Designing an antibody Fv against a SnoaL-like domain-containing protein

The site on this SnoaL-like domain-containing protein posed a problem of mixed chemistry. Its helices exposed alanine, proline and threonine, which offer a binder little to grip, while larger hydrophobic side chains lay near charged groups that are costly to bury without a partner.

Target sequence: MSLYAKIKAAEDSRDVDAYLACLHDDFVFVRHQSGTEVTKAEWAPTVTAMMESSALEISKQRCLYENDDIMIEHQFMKFADGTSEAVLVVNHIKDGKIIRVETGATPIK

Starting design: VH: QVQLQQPGAELVKPGASVKLSCKASGYTFTKNWMNWVKQRPGQGLEWIGNVYPKFNLYNYNEKFKNKATLTVDTSSSTAYMQLSSLTSDDSAFYYCVRGWIIALDYWGQGTLVTVSA VL: EIVMTQAAPSVPVTPGESVSISCRSSKSLLSEFGFTYLNWFLQRPGQSPQLLIYRISNRFSGVPDRFSGSGSETAFTLRTSRVEAEDVGVYYCMQSLEVPYTFGSGTKLELK

Predicted structure:
């Protein structure tokens, strides 16, 4: 099963543990506006909250490219405040796990 | 029903260490964050840190990283916090609190730690 | 780290009045995913804190509907209508956007 397939399955079933198991121990999430890095331990509470909430919706999720080093996806997200974005997600891979995430987002009117 | 059981009080000497326990019941211990919060008598609240037991993910408030050590025992559904090199500034209530980052939803009754000679 | 400010250390009230308690954060609590992580707690005398409101305006289970929360990004208000004796205690705001999680200094609600 590809890493994209594992991540999509975890997100579709809202399985926090399956999602966290896909993250490398040295994982960082890059905040796209500031460039600051958030570690796995710092990021995991946010993921837990998002996975347990019905207010966040992901739709039209697609894998644009995947190899052993990188997986790129595009999706639409609707957030709890009613706003929506088209989101490009770049996942860097090490040892079969996501080690770094960078995003770009475009607001949808 | 979610319950977090803590000992009511601990009397300890300056310079010693103490290990506080928090026994959880009524929910899946390994799939929930456990938090620790300090409150000096008559004063405000300070978040110490948390743990996600299944993956042993830990976050510490920098203020407490050389004072507190968080551990868990998943077989007994018990969270622990060890406080080291105790001084009078460590005399406080210490709460364990269940929840993820959007809610600290269930609080233990707290353990009053008193550091005196 | 994010500083949470509750400017009023106490608010005296008469039973039956409405009251508002303010809280401000040193930076926006709005996440990249559209959630705003501002929570409110009540600590009654001699008790542990209890969750009242999470993510600005969501009442926790069992919290009376006379409690409501509002605000955006950096400025937040907890309101309780028709204050009752059981509402006496200290109210804390807390941000849970990023570690370390931080509390306001508290606002004590006192009956006149």
């Amino acid at each position: 099963m590809s890493l994209y397939a594992k991540i999509k399955a975890a997100e579709d079933s809202r399985d926090v543990d399956a999602y966290l198991a896909c993250l490398h121990d040295d994982f960082v999430f890059v905040r796209h506006q500031s460039g600051t890095e958030v570690t796995k331990a710092e990021w995991a509470p946010t993921v837990t909250a998002m996975m347990e909430s019905s207010a966040l919706e992901i739709s039209k999720q697609r894998c644009l490219y995947e190899n052993d080093d990188i997986m790129i996806e595009h999706q639409f997200m609707k957030f709890a405040d009613g706003t929506s974005e088209a989101v490009l997600v770049v996942n860097h891979i090490k040892d079969g796990k996501i080690i770094r995430v960078e995003t770009g987002a475009t607001p949808i009117k | 029903q979610v319950q977090l059981q803590q000992p009511g009080a601990e009397l300890v000497k300056p310079g010693a260490s103490v290990k506080l326990s928090c026994k959880a019941s009524g929910y899946t211990f390994t799939k929930n964050w456990m938090n620790w919060v300090k409150q000096r008598p008559g004063q405000g609240l300070e978040w110490i840190g948390n743990v996600y037991p299944k993956f042993n993910l830990y976050n510490y408030n920098e203020k407490f990283k050389n004072k507190a050590t968080l551990t868990v025992d998943t077989s007994s559904s018990t969270a622990y916090m060890q406080l080291s090199s105790l001084t009078s500034d460590d005399s406080a209530f210490y709460y364990c609190v269940r929840g993820w980052i959007i809610a600290l939803d269930y609080w233990g009754q707290g353990t009053l730690v008193t550091v005196s000679a | 780290e994010i500083v949470m400010t509750q400017a009023a250390p106490s608010v005296p009230v008469t039973p039956g009045e409405s009251v508002s308690i303010s809280c401000r954060s040193s930076k926006s609590l709005l996440s990249e995913f559209g959630f705003t992580y501002l929570n409110w707690f009540l600590q009654r005398p001699g008790q542990s804190p209890q969750l009242l409101i999470y993510r600005i305006s969501n009442r926790f289970s069992g919290v009376p509907d006379r409690f409501s929360g509002s605000g955006s990004e950096t400025a937040f208000t907890l309101r309780t209508s028709r204050v009752e004796a059981e509402d006496v205690g200290v109210y804390y705001c807390m941000q849970s956007l990023e570690v370390p999680y931080t509390f306001g200094s508290g606002t004590k609600l006192e009956l006149k």

Numbering is sequential along each chain; binder residues carry the label VH or VL, and unlabelled residues belong to the target. Initially, VH covered the helical surfaces around Asp17 and from Lys40 to Ala49, while VL reached Arg31 and a hydrophobic patch around Met50 and Phe79. A script chose the replacements, making each candidate from the running best. All structures were modelled, and the effects on binding are estimates that no experiment has tested.

1. Replacing VL phenylalanine 33 with methionine gave a poorer predicted binder. Methionine kept Met50 and Phe79 but lost the ring's contacts with Trp43, Thr46 and Met77, and its flexibility may have added a cost.

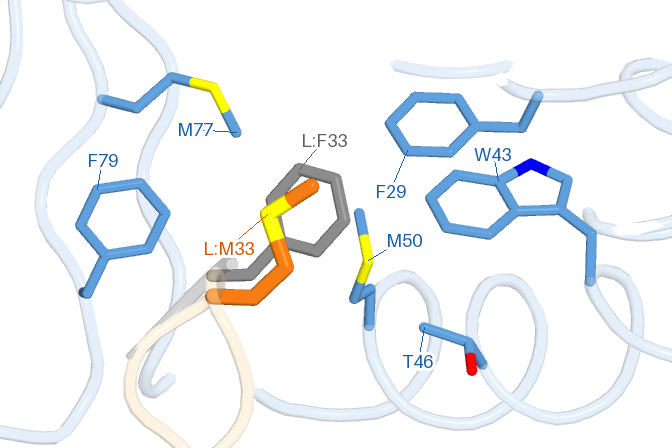
VL phenylalanine 33 to methionine beside Trp43, Met50 and Phe79, with the old side chain gray, the new orange and target residues blue. Here and below, any dashes link polar atoms that lie close in one sampled model; the text follows the consensus of the predictions, so the two can differ.

2. A candidate combining VH tyrosine 52 to valine, VH isoleucine 102 to asparagine, VL phenylalanine 33 to isoleucine and VL glycine 34 to glutamate ranked worse. VH Val52 lost the hydrogen bond to Asp17, VL Ile33 retained only Met50, and VL Glu34 brought negative charge near Asp81 and Glu85. Any of these could have outweighed new hydrogen bonds to Thr83 and Glu42.

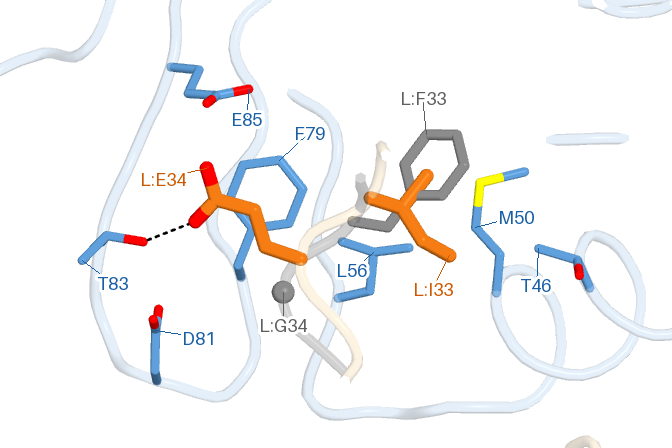
VL phenylalanine 33 to isoleucine and glycine 34 to glutamate, near Met50, Asp81 and Glu85.

3. Together, VH lysine 31 to threonine, VH leucine 57 to phenylalanine, VH isoleucine 102 to tryptophan and VL phenylalanine 33 to tyrosine scored far below the running best. The binder could not be placed reliably, leaving no contacts to explain the result.

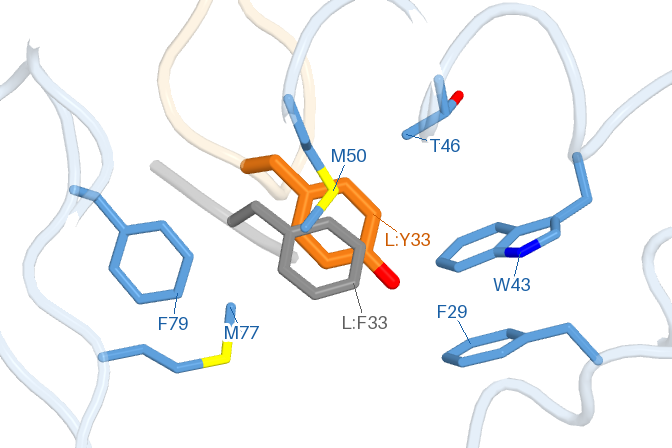
VL phenylalanine 33 to tyrosine, with Trp43, Met50 and Phe79.

4. VH isoleucine 102 to leucine ranked better and was carried forward. Isoleucine had rested against Ala49, whereas leucine also reached Pro45. Moving the branch point outward probably fitted the same hydrophobic volume more closely to the helix.

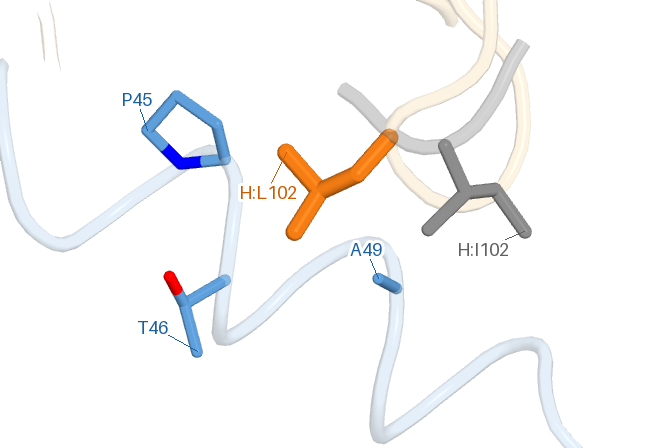
VH isoleucine 102 to leucine, beside Pro45, Thr46 and Ala49.

5. VL phenylalanine 33 to leucine scored about level with the running best and was not retained. Leucine kept Met50 and added Thr46 while giving up Trp43, Met77 and Phe79. The ring's wider reach thus seemed dispensable, and lost contacts alone did not explain the earlier methionine result.

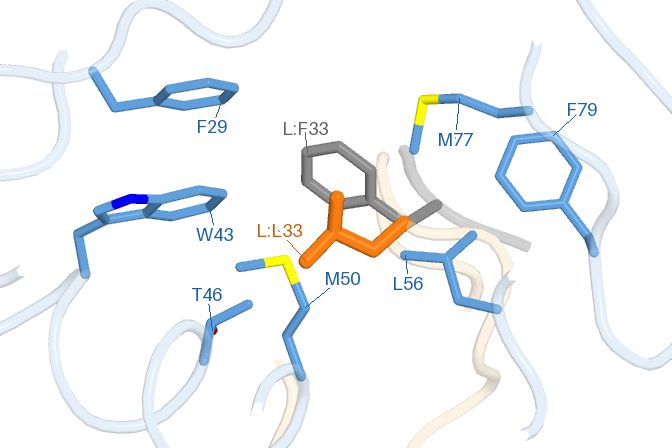
VL phenylalanine 33 to leucine, near Thr46, Met50 and Phe79.

6. VH lysine 54 to tyrosine, VH asparagine 59 to phenylalanine and VL glycine 34 to tyrosine were jointly predicted to impair binding severely. No dependable arrangement of the complex emerged. The replacements removed side chains that had formed a salt bridge to Asp17 and hydrogen bonds to the backbone of Ala41 and Glu42, which may have contributed.

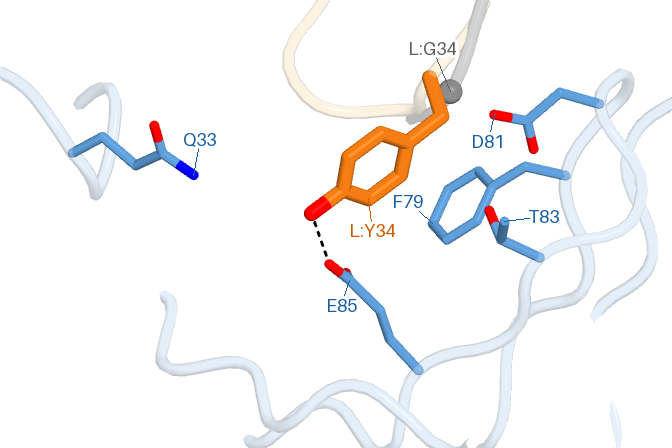
VL glycine 34 to tyrosine, with Phe79, Asp81 and Glu85.

7. The candidate with VH lysine 31 to serine, VH tryptophan 33 to phenylalanine, VH isoleucine 101 to glycine and VL serine 31 to aspartate scored above the running best and replaced it. VH Ser31 met Asp17 through a hydrogen bond instead of a salt bridge, and VH Phe33 kept Ala44 and Pro45 but lost Thr48. VL Asp31 only grazed Thr46. VH Gly101 gave up close contact with Ala49 while neighbouring VH Trp100 gained Glu52, suggesting that less bulk let the loop settle against the helix.

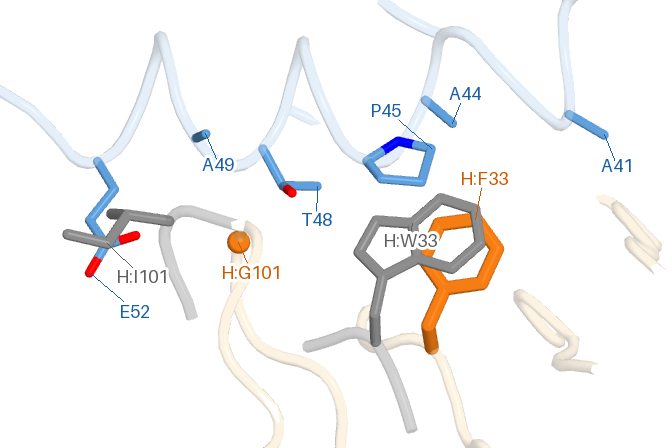
VH tryptophan 33 to phenylalanine and isoleucine 101 to glycine, near Pro45, Thr48 and Ala49.

8. VH phenylalanine 55 to tyrosine, VH glycine 101 to alanine and VL glutamate 32 to tyrosine made a much poorer predicted binder. New hydrogen bonds formed, including one from VH Tyr55 to the Asp17 backbone, but the salt bridge from VL Glu32 to Arg31 disappeared. That loss, or the methyl group of VH Ala101 against Ala49, may have cost more than was gained.

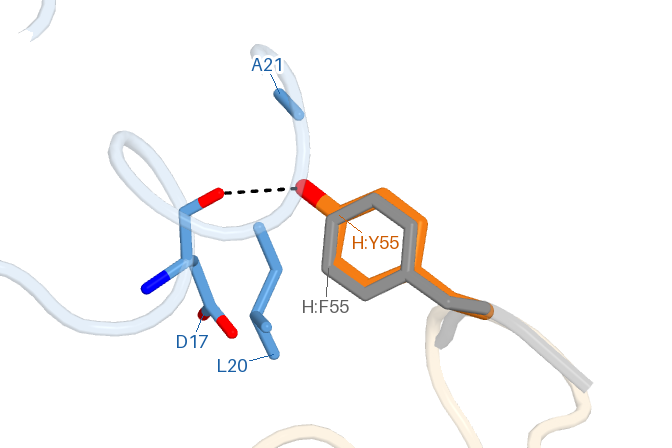
VH phenylalanine 55 to tyrosine, beside Asp17, Leu20 and Ala21.

9. Combining VH leucine 57 to glutamine, VH tryptophan 100 to histidine and VL phenylalanine 33 to tryptophan was predicted to destabilize the complex greatly. The new VH side chains formed hydrogen bonds to Thr39 and Glu52, and VL Trp33 still covered the hydrophobic patch. However, the unchanged VH Tyr52 left Asp17 and Leu20 for Ala41 and Ala44, suggesting a disturbance beyond the replaced positions.

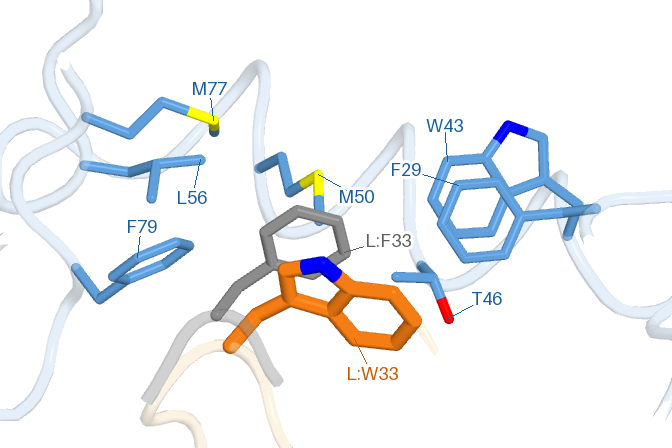
VL phenylalanine 33 to tryptophan, among Phe29, Trp43, Met50 and Phe79.

10. VH tyrosine 52 to arginine, VH tryptophan 100 to valine and VL glycine 34 to proline were predicted to improve binding, and all were kept. VH Arg52 turned the hydrogen bond with Asp17 into a salt bridge while still lying against Leu20. VL Pro34 met Phe79 and Asp81, which glycine had only skimmed, and may have stiffened its loop. VH Val100 largely withdrew from Glu52.

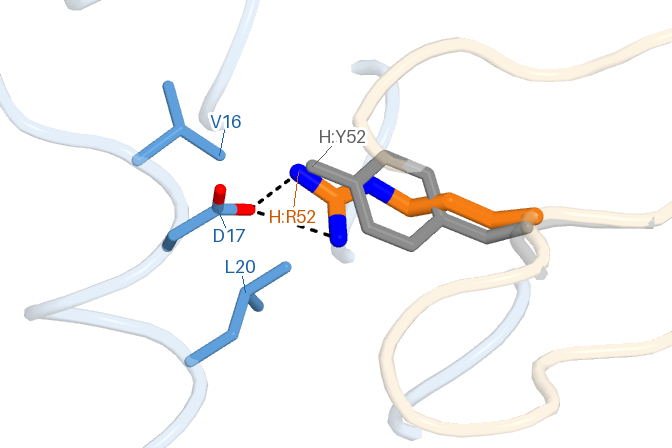
VH tyrosine 52 to arginine, beside Val16, Asp17 and Leu20.

11. With VH phenylalanine 55 to tyrosine, VH leucine 57 to isoleucine and VH asparagine 59 to phenylalanine, the candidate ranked far worse. Its position on the target was too uncertain to interpret, although a phenylalanine side chain could not have reproduced asparagine's hydrogen bond to the Ala41 backbone.

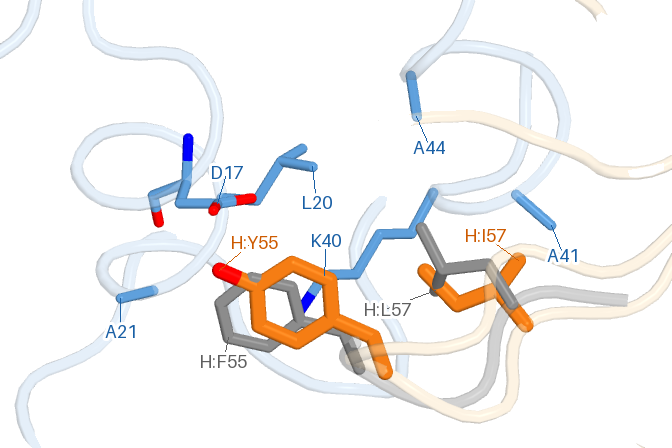
VH phenylalanine 55 to tyrosine and leucine 57 to isoleucine, superimposed on the earlier design's pose near Leu20, Lys40 and Ala41.

12. VL phenylalanine 33 to leucine, VL serine 96 to asparagine and VL leucine 97 to phenylalanine gave a better predicted binder, which became the running best. VL Leu33 retained only Met50 and VL Asn96 made no lasting contact, but VL Phe97 newly lay against Arg31. VL Tyr37 also gained a hydrogen bond to Thr46. Since the leucine replacement alone had been neutral in an earlier background, the benefit plausibly involved its companions.

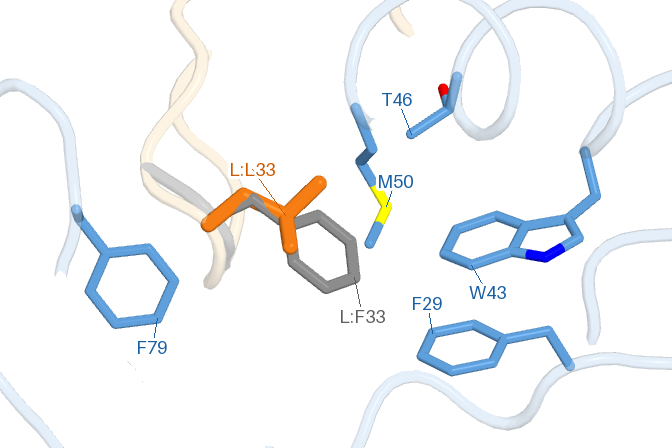
VL phenylalanine 33 to leucine, near Trp43, Met50 and Phe79.

13. VH arginine 52 to tyrosine, VH asparagine 59 to methionine and VL valine 99 to tyrosine scored far below the running best. The arginine's salt bridge to Asp17 reverted to a hydrogen bond, and hydrogen bonds to Ala41, Glu42 and Thr46 were lost. Added contact with Pro45 and Phe79 apparently could not compensate.

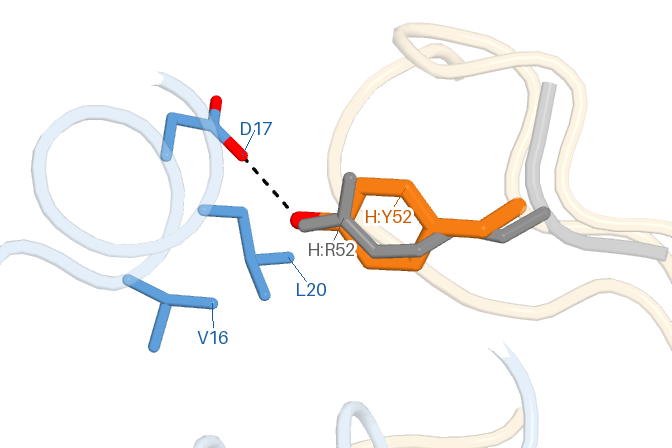
VH arginine 52 to tyrosine, with Val16, Asp17 and Leu20.

14. On its own, VH phenylalanine 33 to isoleucine ranked worse. Isoleucine kept Pro45 but lost Ala44, and VL Tyr37 no longer bonded to Thr46. A flat ring probably covered this shallow helical surface better than a short, branched chain.

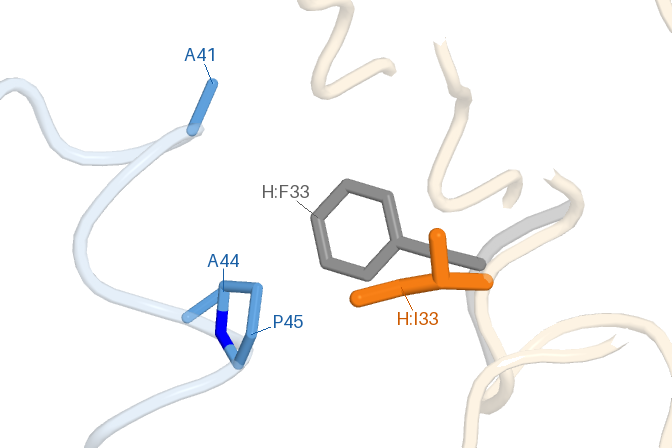
VH phenylalanine 33 to isoleucine, beside Ala41, Ala44 and Pro45.

15. The single replacement of VH glycine 101 with isoleucine was predicted to impair binding greatly. Isoleucine pressed against Thr48 and Glu52, where glycine had merely brushed the helix, while VL Phe35 and VL Tyr37 both lost Thr46. Bulk here seemed to compromise the fit of the other chain.

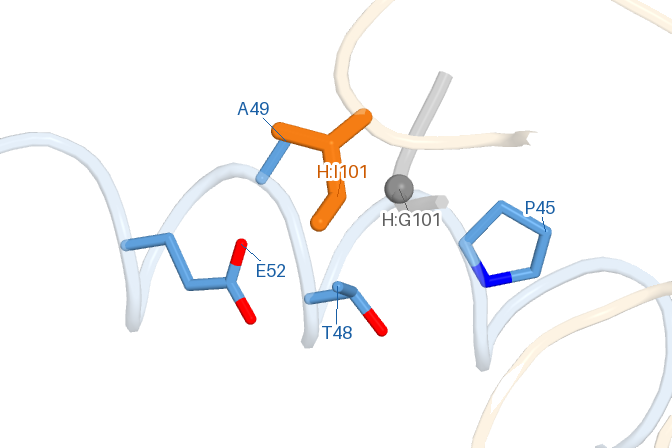
VH glycine 101 to isoleucine, near Thr48, Ala49 and Glu52.

16. Reverting VH arginine 52 to tyrosine, VL leucine 33 to phenylalanine and VL proline 34 to glycine produced a poorer predicted binder. The ring regained broad contact with the hydrophobic patch, but the arginine's salt bridge and the proline's contact with Phe79 vanished. These may together have mattered more than wider coverage.

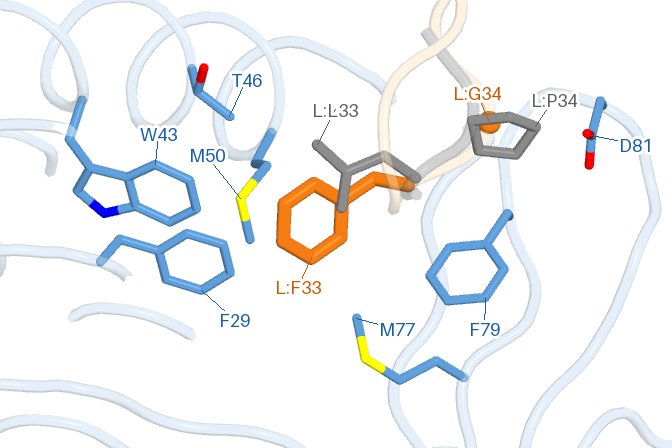
VL leucine 33 to phenylalanine and proline 34 to glycine, with Met50, Phe79 and Asp81.

17. VH phenylalanine 33 to methionine, VH phenylalanine 55 to leucine, VH leucine 57 to phenylalanine and VL phenylalanine 35 to tyrosine together ranked far worse. Although VH Phe57 spread onto Leu20 and Ala44, VH Met33 scarcely reached the target, VH Leu55 kept only Leu20, and VL Tyr35 exchanged Thr46 for Phe79. The salt bridges of VH Lys54 and VL Glu32 also broke, so the penalty may have had several sources.

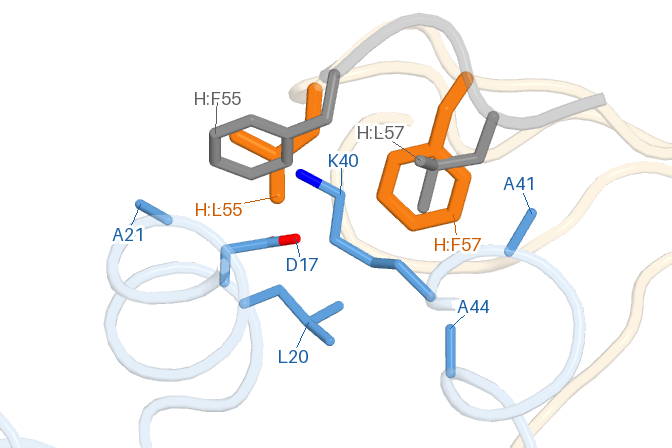
VH leucine 57 to phenylalanine and phenylalanine 55 to leucine, near Leu20, Lys40 and Ala44.

18. VH serine 31 to asparagine, VH asparagine 59 to methionine and VH leucine 102 to histidine were predicted to destabilize the complex. VH Asn31 preserved the bond to Asp17, and VH His102 gained one to Thr46 but left Ala49. As in the other candidate carrying VH Met59, hydrogen bonds to Ala41 and Glu42 disappeared, a possible shared cause.

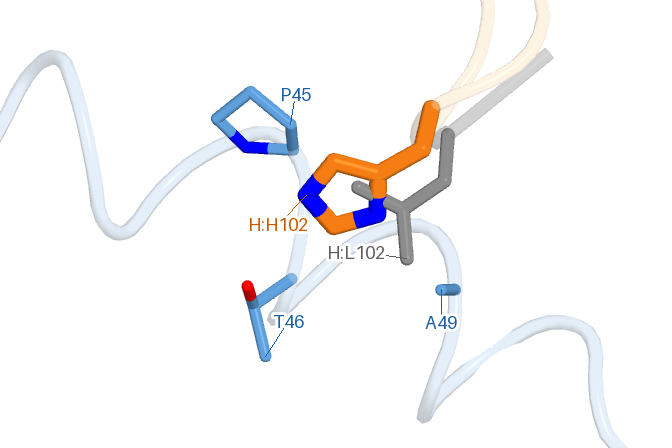
VH leucine 102 to histidine, beside Pro45, Thr46 and Ala49.

The overall best was candidate 12, which also carried the replacements of candidates 4, 7 and 10. It ranked far better than the starting design, and its interface was predicted with confidence.

Final design: VH: QVQLQQPGAELVKPGASVKLSCKASGYTFTSNFMNWVKQRPGQGLEWIGNVRPKFNLYNYNEKFKNKATLTVDTSSSTAYMQLSSLTSDDSAFYYCVRGVGLALDYWGQGTLVTVSA VL: EIVMTQAAPSVPVTPGESVSISCRSSKSLLDELPFTYLNWFLQRPGQSPQLLIYRISNRFSGVPDRFSGSGSETAFTLRTSRVEAEDVGVYYCMQNFEVPYTFGSGTKLELK

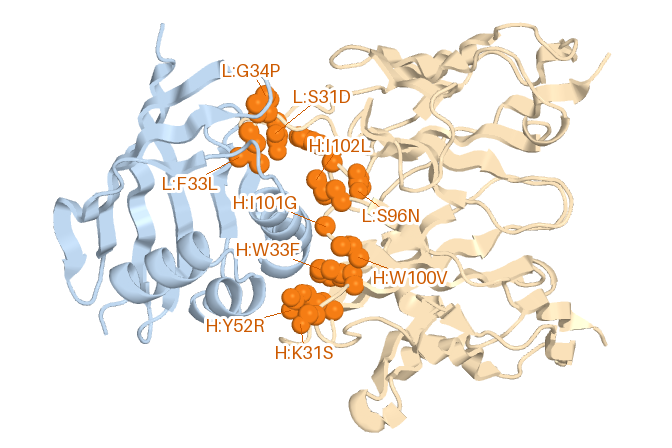
The final complex, with the target pale blue, the binder pale orange and side chains differing from the start as orange spheres.

The predictions favored complementary charges flanking a closely fitted helix. Asp17 was best served by positive side chains at VH 52 and VH 54 and a small hydrogen-bonding one at VH 31, and Arg31 by an acid at VL 32 and a ring at VL 97. Along the helix, single replacements supported an aromatic ring at VH 33, glycine at VH 101 and leucine at VH 102; the other preferences were less certain, resting mostly on combined changes. Nonpolar VH Phe55 and VH Leu57 covered Leu20 and Ala41, while VH Asn59, VL Tyr37 and the VL Val99 backbone supplied hydrogen bonds. Around Met50 and Phe79, the models accepted leucine or phenylalanine at VL 33, alongside VL Pro34 and VL Phe35. They argued against bulk at VH 101, methionine at VL 33 and, more tentatively, an acid near Asp81 and Glu85 or the trading of salt bridges and backbone hydrogen bonds for larger hydrophobic side chains.